A nanobody against a helix-turn-helix regulator

The starting design is a nanobody that lies across a helix-turn-helix transcriptional regulator from Bacillota, touching it with all three CDR loops and one face of its framework.

Target sequence: MIKNIAVPPGATIREQLENRGIPQKEFALRMGMSEKHISSLIGGYVKLDHNTALKLETVLGILAEFWDRFEYLYREQLKYQGESEGK

Starting nanobody: EVQLVESGGGLVQPGGSLRLSCVGSGRTLSTSFIGWYRQAPGQEPEFLARIISGGNIYYADSVKGRFTISRDLAKSTVYLQMDYLKPEDTAVYYCNAIDPFRLQQAWGQGTQVTVSS

This is the structural model for those sequences.
């Protein structure tokens, strides 16, 4: 059922980069992070902490509070998805 | 509690058009990220398009140039205009709303689109 899908904030980050034509390498530089860290963030494998949210606001112009709350929703959704999939 | 209701699906011939609606009841969509997804039987859900609260729009490559997302915030409605429809567009279409300020996410129940002669 589609409602069991956890939508990560990273999906929106990827969409913004593609829409703006910003390569991940350039984005990593602007964020002050490694490309590996950026890839993990986009994939939802690492937490989007508040410091990252502040950098996202600076680089992408989307409020840090929005990112903080989006991450909270994602992690809550993962609890339901994990229960369904047994992971 | 928030609910999303999709409508506008149906049977259409290849090359035809449909306009889907996603109506939010019990809340405004002004602070929400609204996305459209579709799922055909036996396949993973596919992301199609998103409009975020600031108005930025993104389309998946598979539908870019054929599908158009728009919104009417006064009516709490997001639309998906689908043109040049192909049989491979046959699926159940879902809208999704993510509202971080209200700490809410919702999915609609879906609307069937069938493209067949």
């Amino acid at each position: 059922m589609i409602k069991n899908i956890a939508v990560p904030p990273g999906a929106t980050i990827r969409e913004q980069l593609e829409n703006r034509g910003i390569p991940q390498k350039e984005f990593a530089l602007r964020m002050g992070m490694s490309e590996k860290h950026i890839s993990s963030l986009i994939g939802g494998y690492v937490k989007l902490d508040h410091n990252t949210a502040l950098k996202l606001e600076t680089v992408l112009g989307i409020l840090a509070e929005f990112w903080d709350r989006f991450e909270y929703l994602y992690r809550e959704q993962l609890k339901y998805q994990g229960e369904s999939e047994g992971k | 509690e928030v609910q999303l209701v999709e409508s506008g699906g149906g049977l259409v011939q290849p090359g035809g058009s449909l306009r889907l609606s996603c109506v939010g009841s019990g809340r405004t969509l002004s602070t929400s990220f609204i996305g459209w997804y579709r799922q055909a039987p036996g396949q993973e859900p596919e992301f199609l398009a998103r409009i975020i609260s600031g108005g930025n729009i993104y389309y998946a490559d598979s539908v870019k140039g054929r599908f158009t997302i728009s919104r009417d915030l006064a009516k709490s409605t997001v639309y998906l205009q689908m043109d040049y429809l192909k049989p491979e567009d046959t699926a159940v279409y879902y809208c999704n709303a993510i509202d971080p300020f209200r700490l809410q996410q919702a999915w609609g129940q879906g609307t069937q689109v069938t493209v067949s002669s």

Residues are numbered sequentially along each chain, without an antibody scheme. All structures and binding effects here are computed, not measured, and may be mistaken.

The binder's CDR3 residues I98, P100, F101 and L103, with F33 of CDR1, cover a patch around target F66, R69 and F70. In CDR2, R50 forms a salt bridge with target E15, and Y58 hydrogen-bonds to target E18. Framework residues Y37, P45, Y94 and W107 gather around target I2. This design is the first baseline, and only a variant that improves on the baseline replaces it.

I52M changes a CDR2 residue that only grazes target Q16 and I62. Binding is predicted to deteriorate sharply, and no reliable pose emerges. Methionine is more flexible and lacks the beta branch, but such faint original contacts do not explain so large a loss.

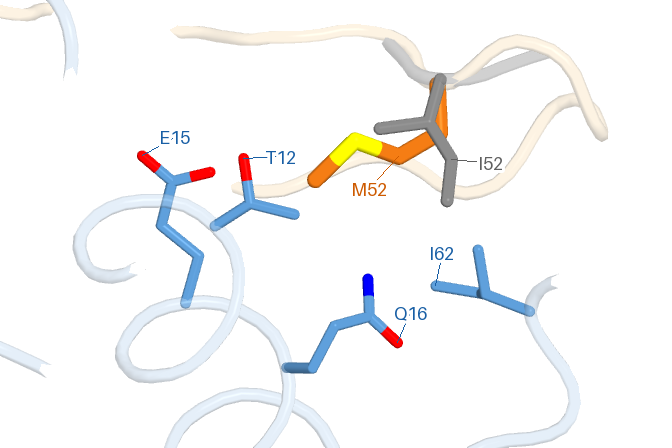
I52M laid onto the earlier pose near target T12, E15, Q16 and I62, with the old side chain gray, the new orange and target residues blue. In every panel, a dashed line is a polar contact in that particular model; only those that persist from model to model count as bonds in the text.

N56S/Y58F/P100Y alters a residue brushing target Q16 and R20, the tyrosine on target E15 and E18, and the proline against target F66, R69 and F70. Against the baseline, the prediction is worse, with no dependable pose. A bulky tyrosine may not fit the proline's place, though the three changes cannot be separated.

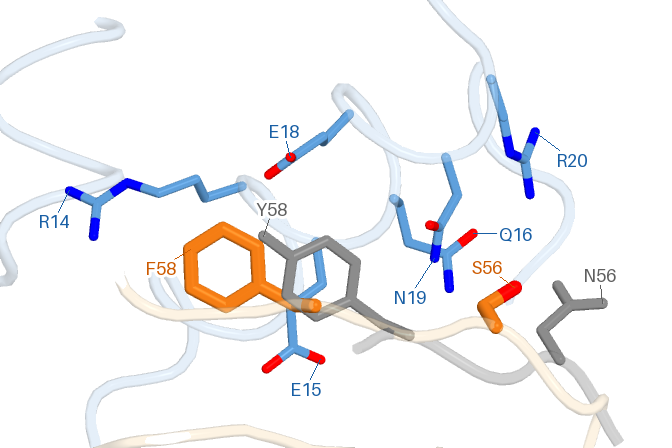
Y58F and N56S near target E15, Q16, E18, N19 and R20.

I52F puts a ring in place of the isoleucine skimming target Q16 and I62. With this change, binding is expected to be better. F52 packs against target T12 and E15, and binder F101 gains contact with target L63. The rigid ring probably covers surface that isoleucine could not reach. This variant becomes the baseline.

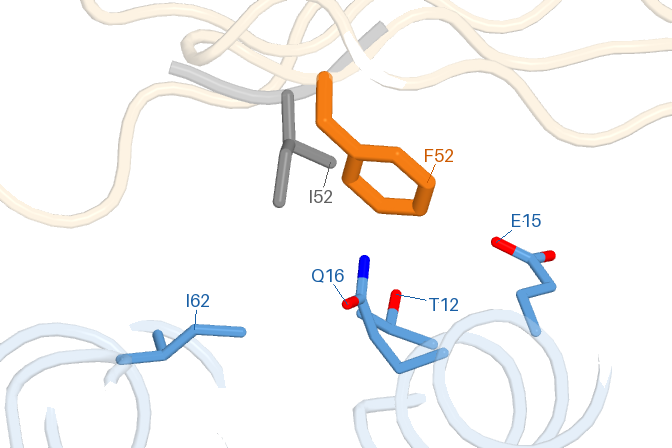
I52F near target T12, E15, Q16 and I62.

F33Y/R50T/Y58N changes the ring on target F66 and F70, the arginine paired with target E15, and the tyrosine on target E15 and E18. Predicted binding deteriorates greatly, and the pose is uncertain. Threonine cannot form the salt bridge and asparagine offers little packing surface, so either could contribute.

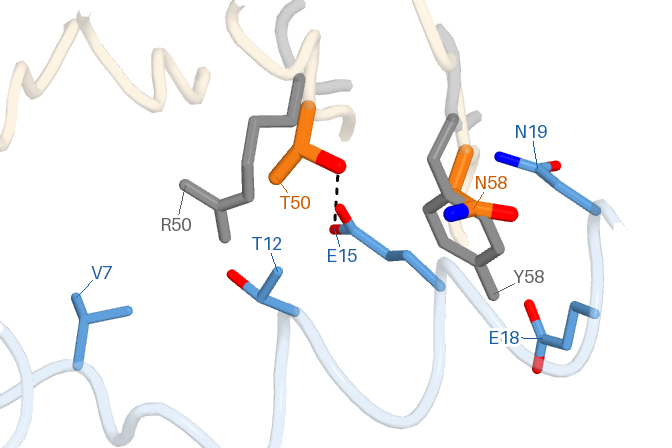
Y58N and R50T near target T12, E15, E18 and N19.

F52M/P100V/L103A replaces the ring on target T12 and E15, the proline on target F66, R69 and F70, and a leucine against target R69. The variant is modelled as worse than the baseline. M52 keeps only target E15, V100 retains the proline's partners, and A103 meets target Y72. Elsewhere, contacts with target F70 and L63 are lost, while others form with R69 and the I5 backbone. Looser nonpolar packing is a plausible cause.

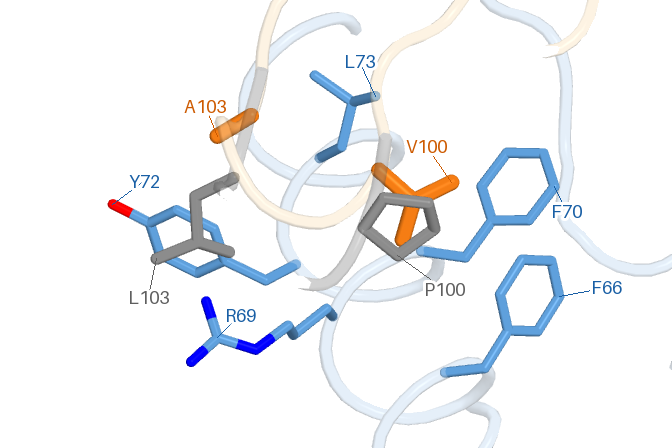
P100V and L103A near target F66, R69, F70 and Y72.

R50N/Y58S/I98A shortens the two CDR2 residues on target E15, along with the isoleucine resting on target V7 and F70. If these changes are made, predicted binding is far poorer. No convincing pose remains, perhaps because a charge pair and two packing surfaces go at once.

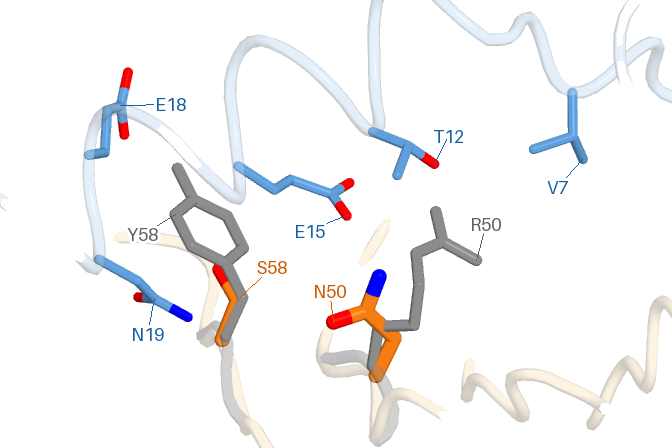
Y58S and R50N laid onto the earlier pose near target E15, E18 and N19.

F101W enlarges the CDR3 ring that lies against target L63, E65 and F66 and whose backbone hydrogen-bonds to target R69. Binding is predicted to improve. W101 keeps all of these and also packs on R69, although binder F52 loses target T12. The broad indole probably suits a site made of nonpolar groups and long charged side chains. The change is carried forward.

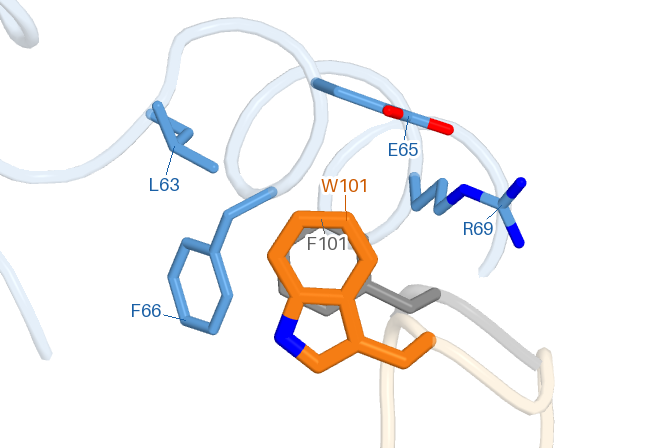
F101W near target L63, E65, F66 and R69.

Y58F removes the hydroxyl from a ring that now touches target E15, E18 and N19 and hydrogen-bonds to E18. Variant and baseline are computed to be about equivalent, so the baseline stays. F58 loses the bond but keeps all three packing partners, suggesting that the ring matters more than its hydroxyl.

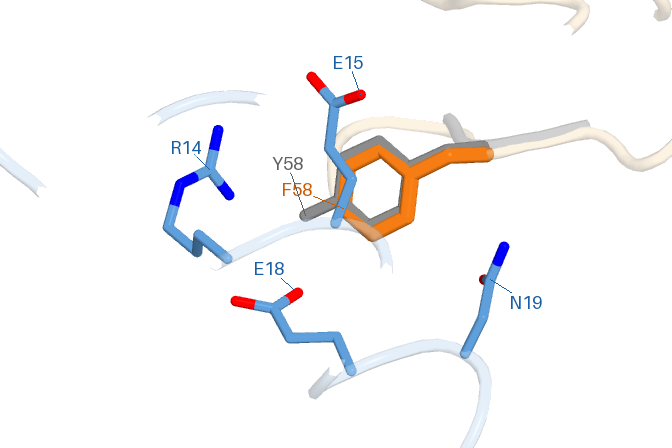
Y58F near target R14, E15, E18 and N19.

G55D adds a charge at a CDR2 position with no steady target contact. With it, binding is expected to be comparable, and the change is not kept. D55 likewise stays clear of the target, which probably explains the indifference. Small shifts elsewhere, including a hydrogen bond from binder N56 to target N19, bring no net gain.

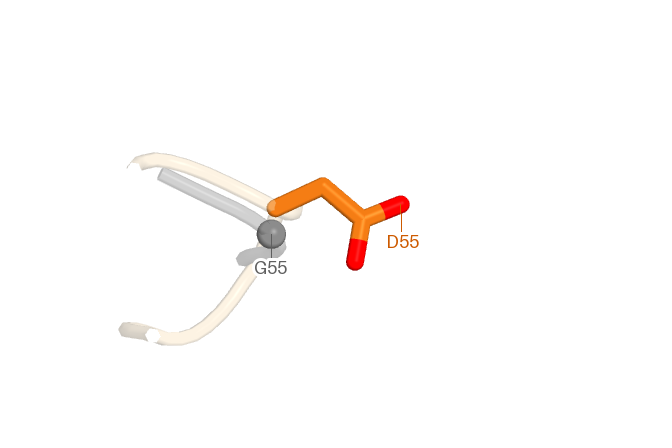
G55D, with no target residue close enough to draw.

R50K/F52T/Q104Y changes two residues on target E15 and a glutamine that scarcely reaches target L73. Binding is predicted to deteriorate markedly. K50 preserves the salt bridge, but T52 loses steady contact and Y104 remains marginal. Binder F47, I57 and W107 also let go of target E15, N19 and K3, respectively. A positive charge at position 50 is apparently not sufficient, and the missing ring at 52 is one suspect.

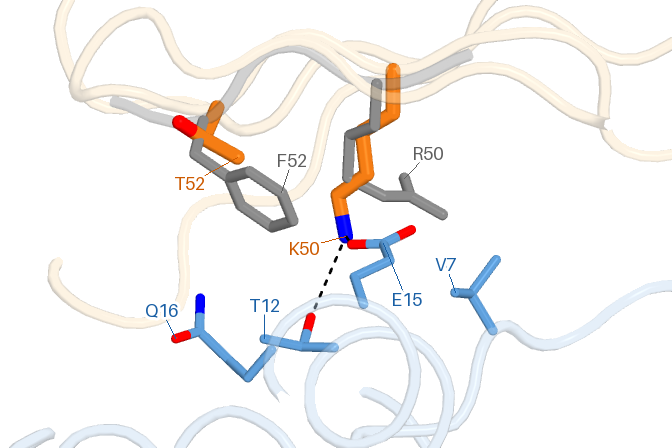
R50K and F52T near target T12, E15 and Q16.

T28I alters a CDR1 residue that makes no lasting contact with the target. The prediction matches the baseline, which is retained. I28 also finds no partner, so its extra nonpolar surface presumably goes unused.

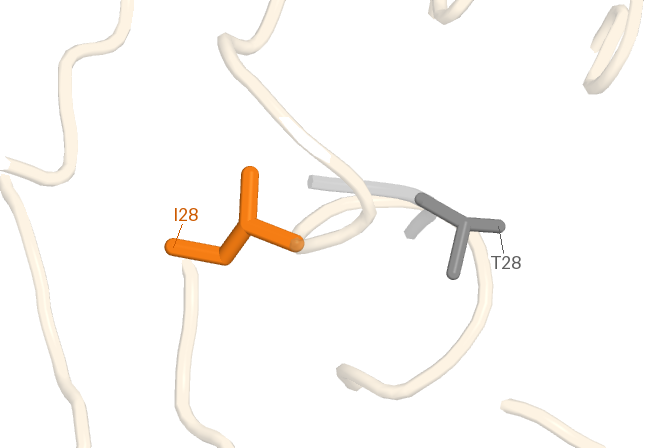
T28I, with the old binder laid onto the new pose and no target residue close enough to draw.

F52L/Y58F/I98N changes the ring on target E15, the tyrosine on target E15, E18 and N19, and the isoleucine on target V7 and F70. After these changes, binding is expected to be much poorer, and the pose cannot be placed with confidence. Since Y58F alone is tolerated, suspicion falls on the lost ring at 52 or on a polar amide facing two hydrophobic residues.

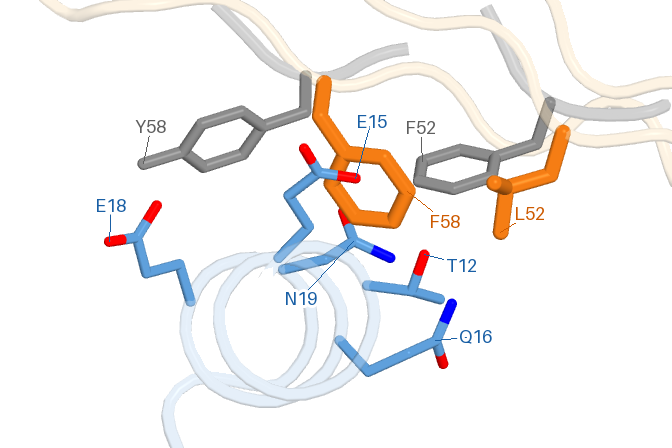
Y58F and F52L near target T12, E15, E18 and N19.

F33I/I57T/Y58F replaces the ring on target F66, an isoleucine whose backbone hydrogen-bonds to target N19, and the same tyrosine. Predicted binding improves. I33 and T57 keep their predecessors' contacts, and F58 packs on target E15 and E18. Binder Q105 gains a hydrogen bond to the target's L73 backbone, while F47 loses target E15 and W101 stops packing on target R69. Y58F was neutral alone, which hints at the other two changes, but the contacts give no clear explanation. All three enter the baseline.

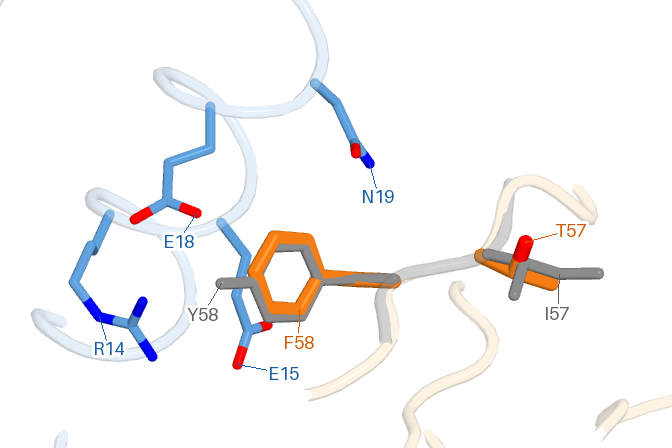
Y58F and I57T near target R14, E15, E18 and N19.

P100I exchanges the proline against target F66, R69 and F70 for a branched side chain. Relative to the baseline, the modelled result is worse. I100 keeps those partners, but binder W101 trades packing on target L63 for R69. Binder Q105 and W107 lose hydrogen bonds to the target backbone, despite new contacts with target Y72 and Q77. Proline probably holds CDR3 in a shape that positions its neighbors, consistent with the earlier tyrosine and valine variants.

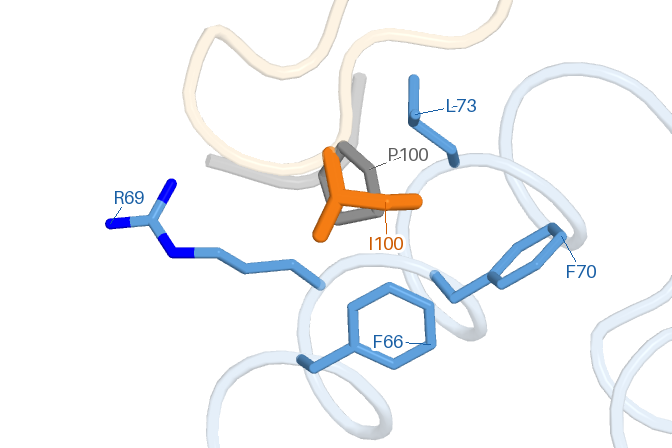
P100I near target F66, R69, F70 and L73.

F52W/F58V/D99S changes both CDR2 rings on target E15, the second also on E18, and an aspartate at the fringe of target L73. With these changes, binding is expected to be far poorer. W52 reaches target T12, Q16 and F66 and hydrogen-bonds to E15, while S99 stays peripheral. V58 loses target E18, and binder W107 loses its bond to the target's I5 backbone. Extra contacts at 52 may not repay the lost ring at 58, or may themselves reflect crowding.

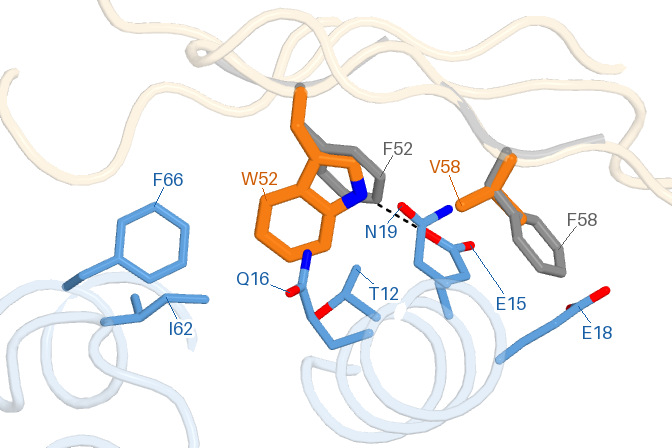
F52W and F58V near target T12, E15, Q16, E18 and F66.

R50K/I98W/Q104F alters the salt bridge to target E15, the isoleucine on target V7 and F70, and the glutamine near target L73. Binding is predicted to deteriorate severely, with no trustworthy pose. Tryptophan may be too large at 98, although lysine at 50 has now appeared in two poor variants and could share the blame.

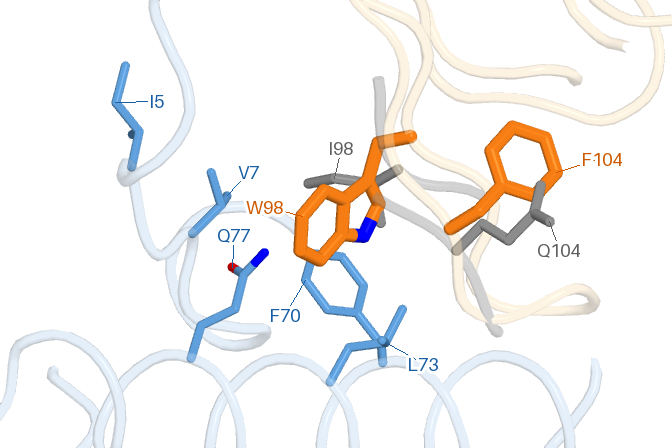
I98W and Q104F near target I5, V7, F70 and L73.

R50Y replaces the arginine that packs and pairs with target E15. The computed outcome is far worse than the baseline. Y50 turns to target V7 and A11, and although a few contacts form elsewhere, binder I33, T57 and F58 lose their hold on target F66, N19 and E15, respectively. This single change suggests that the arginine anchors the surrounding interface.

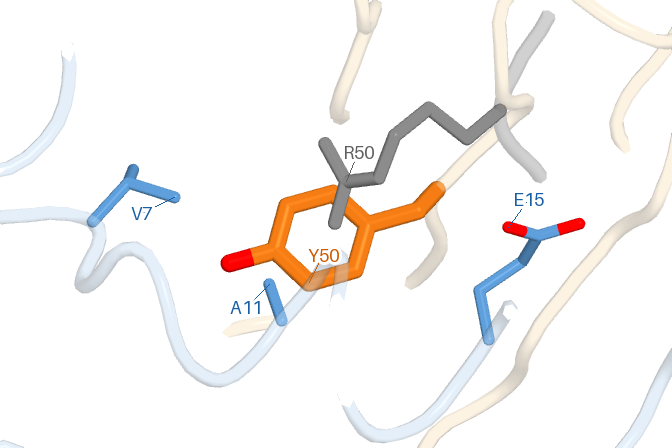
R50Y near target V7, A11 and E15.

The best design is therefore F33I/I52F/I57T/Y58F/F101W, predicted to bind far better than the start, with a confidently modelled interface.

Final nanobody: EVQLVESGGGLVQPGGSLRLSCVGSGRTLSTSIIGWYRQAPGQEPEFLARIFSGGNTFYADSVKGRFTISRDLAKSTVYLQMDYLKPEDTAVYYCNAIDPWRLQQAWGQGTQVTVSS

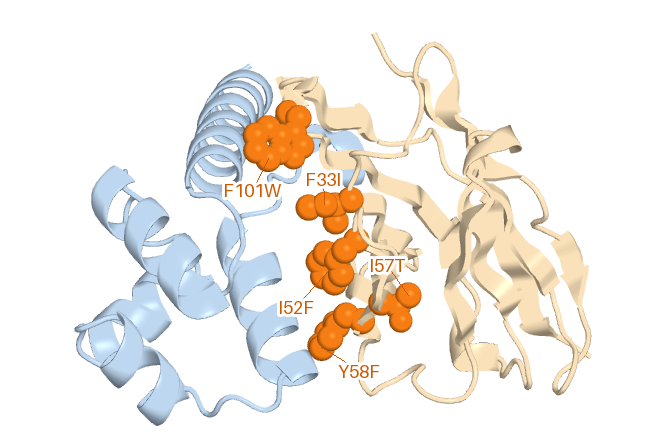
The final complex, with the target pale blue, the binder pale orange and side chains that differ from the start as orange spheres.

The predictions favor a binder that meets target E15 with arginine at 50, flanked by phenylalanine at 52 and an aromatic ring at 58, whose hydroxyl is optional. On the patch around target F66, R69 and F70, they favor proline at 100 and tryptophan at 101, with a medium hydrophobic residue such as isoleucine at 98 and at 33. The framework contacts around the target's N-terminus persist, but were never varied. The models argue against replacing R50 or P100, shrinking the CDR2 rings, or making position 98 tiny, polar or bulky, though much of that evidence comes from combined changes. Changes away from the contact surface, at 28 and 55, offer no predicted gain.